# Mutating a minibinder against SaeR

The target was the response regulator SaeR from Thiotrichaceae.

Target sequence: MERQYRLLIIDDEDAILDPYQAFFRKRKFHVDTAHNGKEGLEKLHQDEFDVAIVDIAMPVMDGISMIRAAREAGIDTDFILLTGHGGEKEAVEALNLHVEAWFYKHEIELPELLEKVQEFAEGMPLDEVRRVLSVIPEGEPV

Starting binder sequence: MSEELRKELEERLIFLKNKRVSLYRLIKKAVRVFEMAKKGEELSEDDRIFYNDFPGRKLRKSVLALIETHAEIVEIEKILAQ

All structures and binding outcomes described here were predicted by computer, not measured.

## Val21Asp

Val21, in the binder's first helix, lay against Glu140 and Pro141 in the target's C-terminal tail. Replacing it with aspartate was expected to neither help nor hurt, so the starting design remained the running best.

Asp21 only grazed the target's Gly139, and neighbouring binder residues lost contacts with the target's Val142. Since these losses had no apparent cost, the tip of the tail probably contributed little.

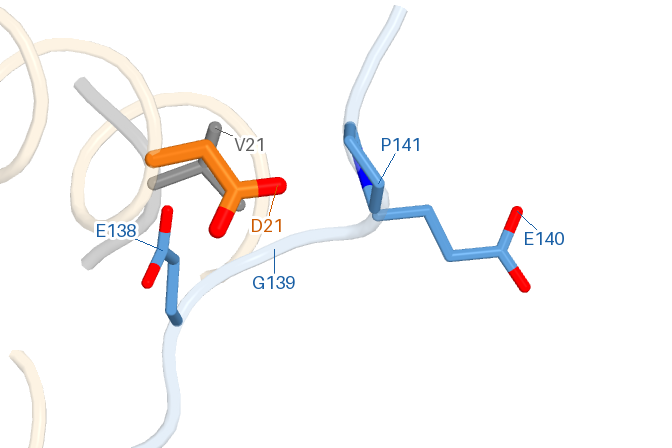
Val21Asp beside target residues Glu138 to Pro141, with the old side chain gray, the new one orange and the target's residues blue. Throughout, dashed lines are the polar contacts of just the one model drawn; the text counts only contacts that most of the models share.

## Lys17Arg + Arg25Gln

In the same helix, Lys17 touched the target's Val142, and Arg25 formed a salt bridge with its Glu138. The pair of mutations made no appreciable difference to predicted binding and was not kept.

Arg17 still touched Val142, while Gln25 rested against Glu138 and hydrogen-bonded to it. A neutral polar partner seemed adequate for this glutamate.

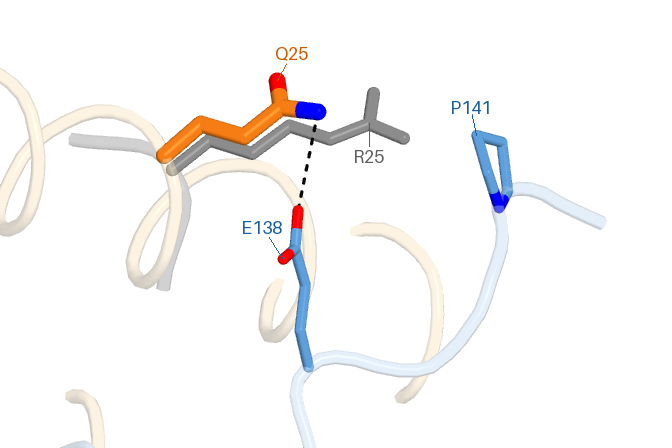
Arg25Gln with the target's Glu138 and Pro141.

## Phe34Tyr + Lys58Arg

Phe34, further along the first helix, rested on the target's Leu126. Lys58, in the third helix, hardly reached the target's Glu48 and Asp76. Together the mutations were expected to help, and this variant became the running best.

Tyr34 kept the Leu126 contact, and Arg58 formed salt bridges with both acids. Arginine's broad guanidinium group can span neighbouring carboxylates more readily than lysine's amine. That offered a plausible explanation, although the tyrosine's share could not be separated.

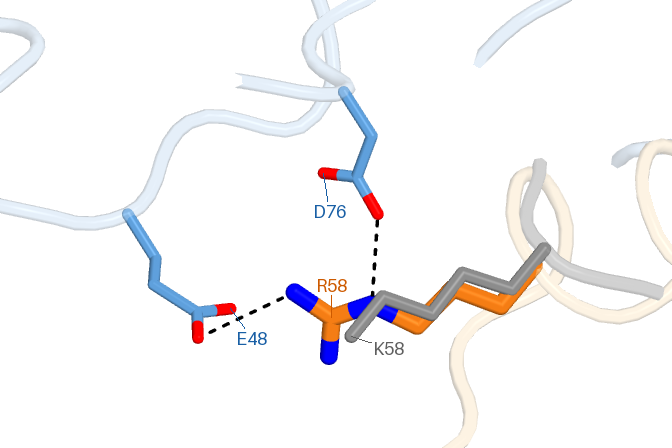
Lys58Arg with the target's Glu48 and Asp76.

## Arg20Asn + Lys28Asn + Pro55Leu

Arg20, in the first helix, lay against the target's Pro137 and hydrogen-bonded to its backbone. Lys28 brushed the target's Leu133 and Glu138, and Pro55, in the loop before the third helix, brushed its Arg3 and Asp50. This combination was expected to hurt and was dropped.

Asn20 bonded to the backbone of Pro137 and Glu138, while Asn28 and Leu55 made only glancing contacts. Elsewhere, the binder's Arg57 lost its salt bridge to the target's Glu48. Removing the proline may have loosened that end of the third helix, but no mutation could be singled out.

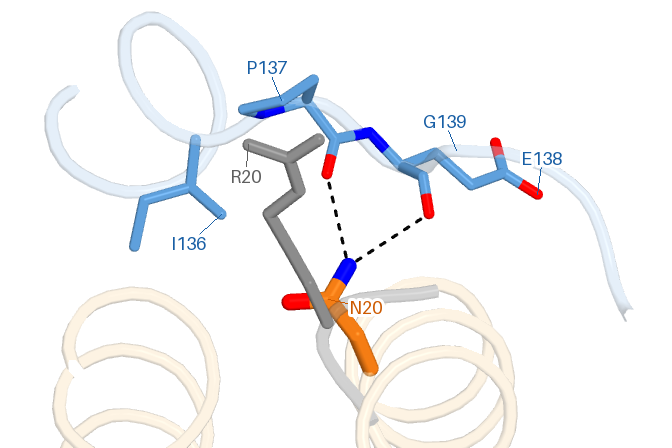
Arg20Asn with target residues Ile136 to Gly139.

## Tyr24Phe + Val63Thr

Tyr24, in the first helix, contacted the target's Leu133, Pro137 and Glu138 and hydrogen-bonded to the Leu133 backbone. Val63, in the third helix, sat against the target's Met124, Val129 and Val132. The two mutations were expected to help, and both were carried forward.

Phe24 kept the ring's packing without the hydrogen bond. Thr63 retained Met124 and Val132 but lost Val129, and the binder's Leu64 now reached Met124. The helices may have settled differently, though these contacts did not clearly explain the gain.

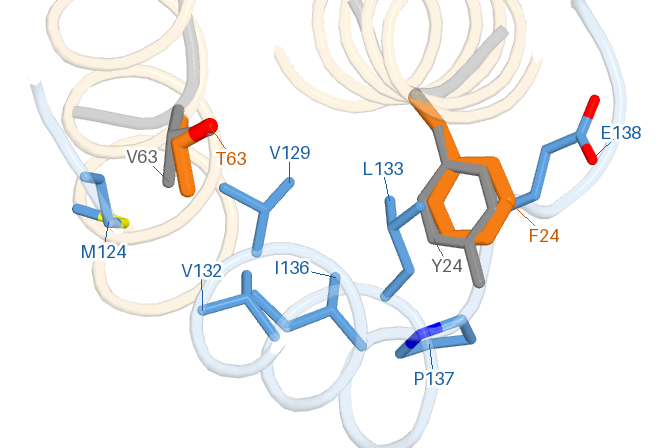
Tyr24Phe + Val63Thr with target residues including Met124, Val132, Leu133 and Pro137.

## Gly56Pro

Gly56, at the start of the third helix, lay just within reach of the target's Ala121, Glu122 and Gly123. Proline here was expected to help, giving a new running best.

Pro56 nestled against the target's Arg3 and Glu122, and the binder's Leu43 and Tyr51 regained contact with the target's Met1. Proline fits well in a helix's first turn and restricts a backbone that glycine leaves flexible. It probably both steadied the helix and filled space at the interface.

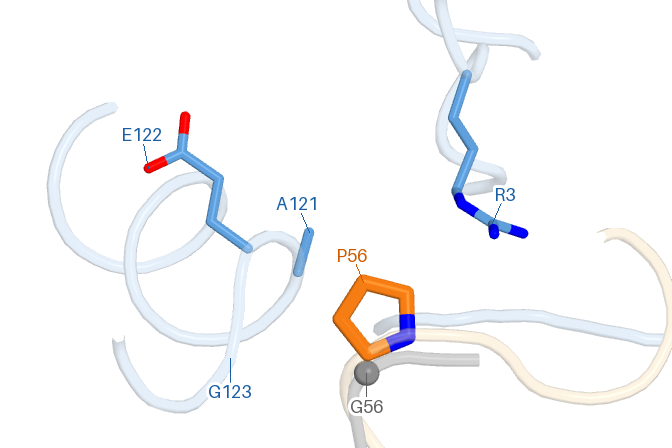
Gly56Pro with the target's Arg3, Ala121, Glu122 and Gly123.

## Phe24His + Gly40Thr + Arg60Lys

Phe24 lay against the target's Leu133, Pro137 and Glu138, while Gly40, in the loop after the first helix, had no lasting contact. Arg60, in the third helix, touched the target's Met124 and formed a salt bridge with its Asp78. Changing all three was expected to help, and the variant took over as the running best.

His24 stayed against Leu133 and Glu138 and hydrogen-bonded to the backbone of Leu133 and Ile136. Thr40 grazed the target's Met1, and Lys60 gave up the salt bridge while lying along Gly123 and Met124. A ring with polar nitrogens seemed well suited to the exposed backbone where the target's helix ended, but the credit belonged to the set.

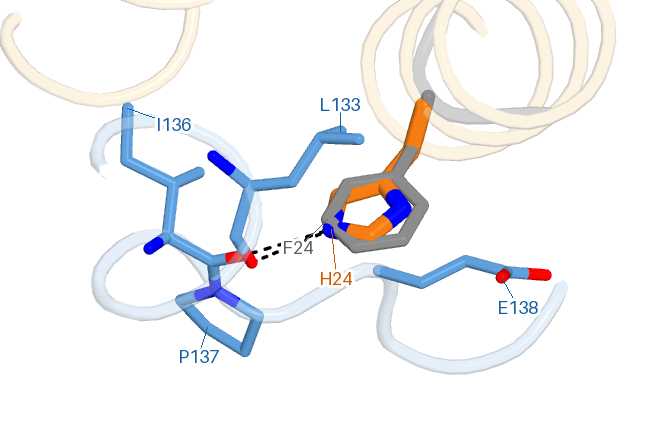
Phe24His with the target's Leu133, Ile136, Pro137 and Glu138.

## Val21Tyr + Arg57His + Leu59Met

Val21 touched the target's Glu138, Glu140 and Pro141. In the third helix, Arg57 formed salt bridges with the target's Glu48, Asp50 and Asp76 and bonded to the Asp76 backbone, while Leu59 rested on its Val129. These mutations were expected to hurt badly, and the running best stood.

Tyr21 spread along the target's tail, and Met59 shifted from Val129 to Leu126. His57 hydrogen-bonded to Asp50 and Asp76 but made no salt bridges. Shorter and mostly uncharged, histidine was a likely poor match for this acidic cluster, though the other mutations may have contributed.

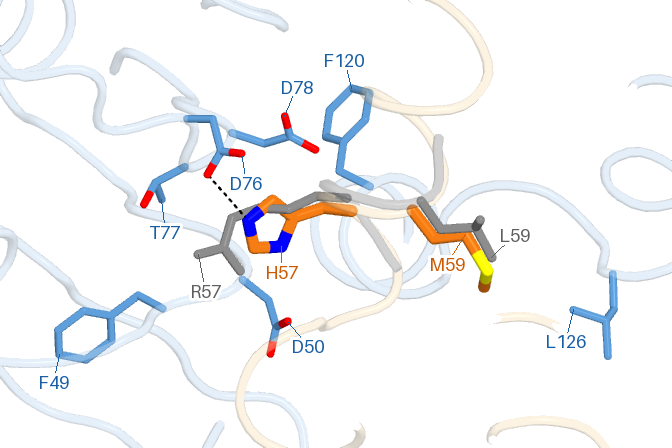
Arg57His + Leu59Met with target residues including Asp50, Asp76, Asp78 and Leu126.

## Arg48Gln

The binder's Arg48, in its second helix, made only passing contact with the target's Met1. With glutamine in its place, predicted binding was essentially unchanged, and the mutation was not adopted.

Gln48 had no persistent target contact. The position apparently lay too far out on the rim for its charge to matter.

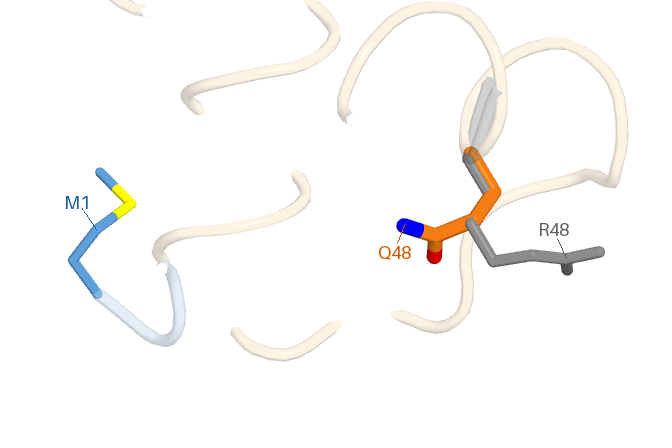
Arg48Gln near the target's Met1.

## Asn18Ser + Glu41Pro

Asn18, in the first helix, touched the target's Val142 and bonded to its backbone. The binder's loop residue Glu41 did the same with the target's Met1. Neither help nor harm was expected from this variant, which left the running best in place.

Ser18 lost touch with the target, and Pro41 only skimmed Met1. Chain ends are often mobile, which may explain why these hydrogen bonds were dispensable.

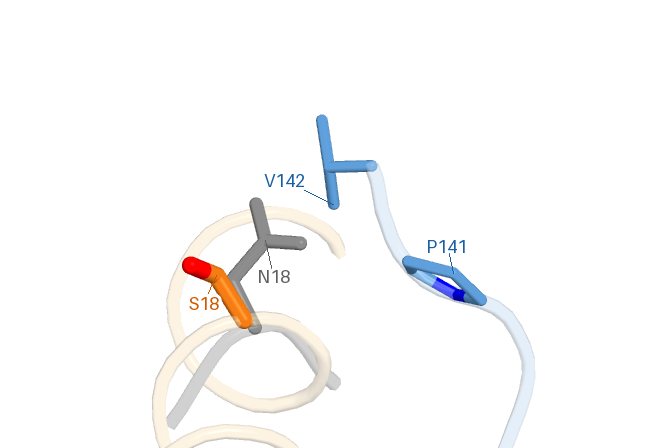
Asn18Ser with the target's Pro141 and Val142.

## Ile67Gly

Ile67, in the third helix, packed against the target's Val132 and Ile136. Removing its side chain was expected to have little effect, and isoleucine was retained.

Gly67 scarcely reached Ile136, while the binder's Arg20 gained contact with that residue and may have compensated. A hydrophobic contact can look snug in a model yet add little.

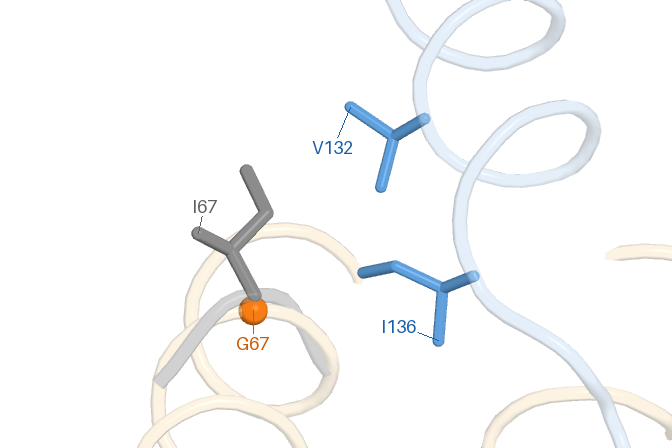
Ile67Gly with the target's Val132 and Ile136.

## Arg57Lys

Arg57 engaged the target's Glu48, Asp50 and Asp76, including the Asp76 backbone. Exchanging it for lysine was expected to hurt severely, so arginine stayed.

Lys57 touched Asp50 and formed a salt bridge with the target's Asp78 instead of the original partners. The binder's Arg58 also lost its bridge to Asp76, and a new one from the binder's Lys61 did not make up the loss. Because this lone mutation preserved the charge, the site probably needed arginine's flat shape and spread of hydrogen-bond donors. That reading also fitted the earlier histidine variant.

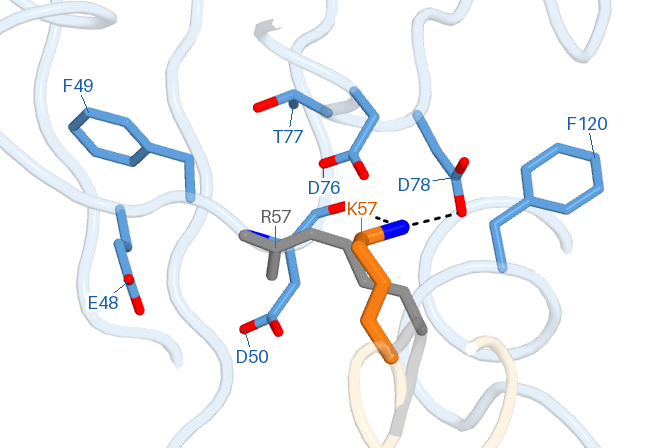
Arg57Lys with target residues including Glu48, Asp50, Asp76 and Asp78.

## Tyr34Phe + Arg58Lys + Thr63Val

Tyr34 rested on the target's Leu126, Arg58 bridged its Glu48 and Asp76, and Thr63 touched its Met124 and Val132. Returning all three to their starting identities was expected to hurt, and the reversal was discarded.

Phe34 kept Leu126 and Val63 recovered the target's Val129. Lys58, however, bridged only Glu48, and the binder's Arg57 lost its bond to the Asp76 backbone. A weaker hold on the acidic cluster was a plausible cause, though it was not isolated.

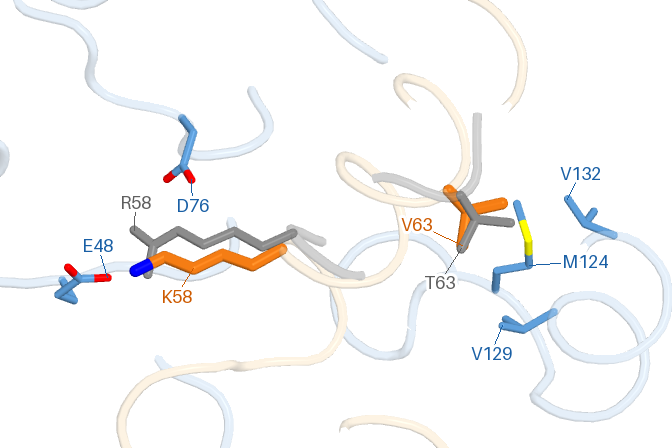
Thr63Val + Arg58Lys with the target's Glu48, Asp76, Met124, Val129 and Val132.

## Tyr34Gly + Leu59Asp

The binder's Tyr34 and Leu59 covered the target's Leu126 and Val129, respectively. This variant was expected to hurt a great deal and was set aside.

Neither new residue held a contact, and the binder's Val31 shifted from the target's Val129 and Arg130 to Leu126. Glycine removed a large ring, while aspartate placed a charge beside a nonpolar surface. Either could have disrupted this hydrophobic patch or the binder's own helices.

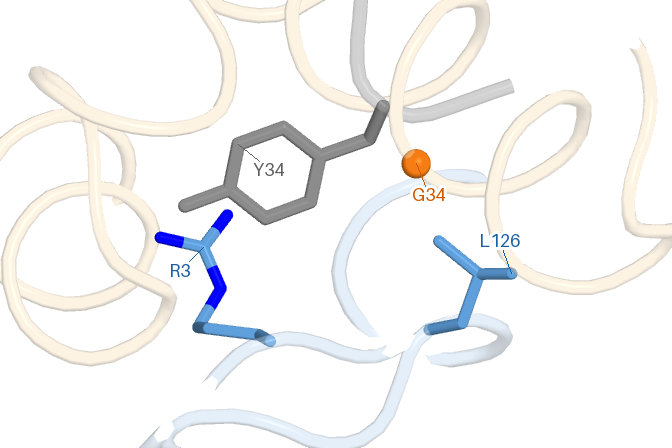
Tyr34Gly with the target's Arg3 and Leu126.

## Arg20Met + Leu59Phe

The binder's Arg20 touched the target's Pro137 and bonded to its backbone, and Leu59 sat on the target's Val129. The pair was expected to hurt, so neither mutation went forward.

Met20 only brushed the target's tail, and the binder's His24 lost its bond to the Leu133 backbone. Phe59 reached both Leu126 and Val129. Methionine's inability to donate a side-chain hydrogen bond may have mattered, or the bulkier ring may have displaced the helices.

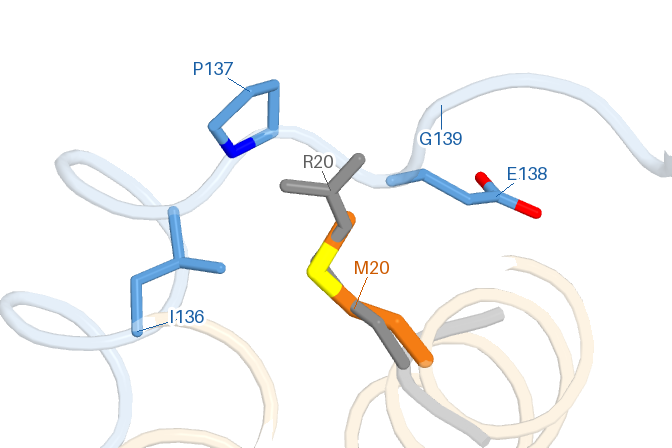
Arg20Met with target residues Ile136 to Gly139.

## Ile67Phe

The binder's Ile67 lay between the target's Val132 and Ile136. Phenylalanine was expected to leave binding much as it was, and the running best did not change.

Phe67 touched Ile136 but not Val132. With glycine also tolerated, side-chain size appeared to matter little here.

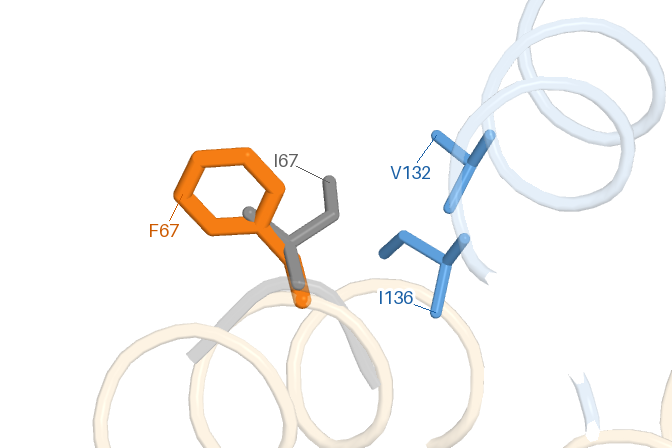
Ile67Phe with the target's Val132 and Ile136.

## Lys28Leu

Lys28, in the first helix, made slight contact with the target's Leu133. Leucine was not expected to help or hurt appreciably, and it was not kept.

Leu28 did pack against Leu133. The binder's His24 and Ile27 already covered that residue, so there may have been little left to gain.

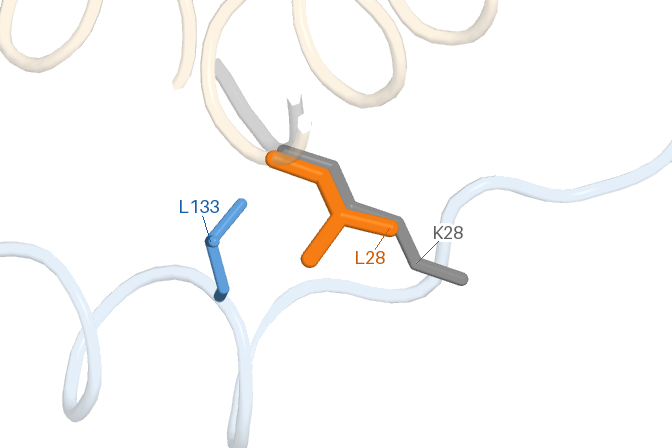
Lys28Leu with the target's Leu133.

## The best design

The overall best carried Tyr24His + Phe34Tyr + Gly40Thr + Gly56Pro + Lys58Arg + Arg60Lys + Val63Thr relative to the start. Together these mutations were expected to help greatly, and the interface was predicted with confidence.

Final binder sequence: MSEELRKELEERLIFLKNKRVSLHRLIKKAVRVYEMAKKTEELSEDDRIFYNDFPPRRLKKSTLALIETHAEIVEIEKILAQ

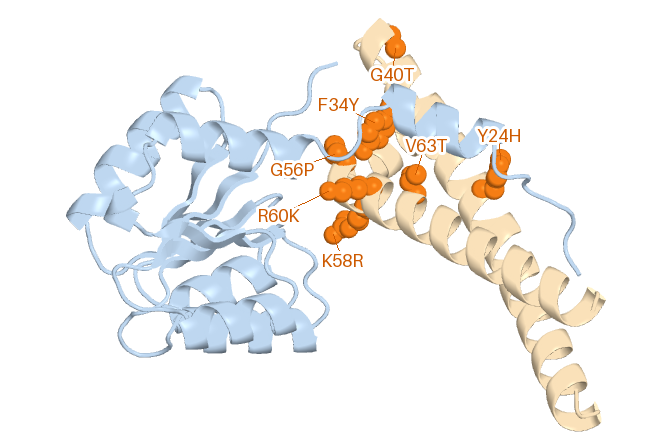
The final complex, with the target pale blue, the binder pale orange and side chains that differ from the start as orange spheres.

## What this target wants from a binder

Above all, the predictions favored arginine at binder position 57, facing the target's Glu48, Asp50 and Asp76. Proline at 56, against the target's Arg3 and Glu122, also had support from a single mutation. A second arginine at 58 was favored as well, though only tested alongside other changes.

On the target's hydrophobic helix, the predictions favored an aromatic ring at binder position 34 over Leu126 and leucine at 59 over Val129. Histidine at 24 against Leu133, arginine at 20 beside Pro137, and Lys60 and Thr63 against Met124 completed the preferred arrangement. All of these preferences rested on combined mutations.

The changes to avoid were replacing the binder's Arg57, even with lysine, and stripping the nonpolar side chains from 34 and 59 together. Binder positions 17, 18, 21, 25, 28, 41, 48 and 67 each tolerated a substitution, and neither extra packing at the rim nor bonds to the target's chain ends appeared to add much predicted binding.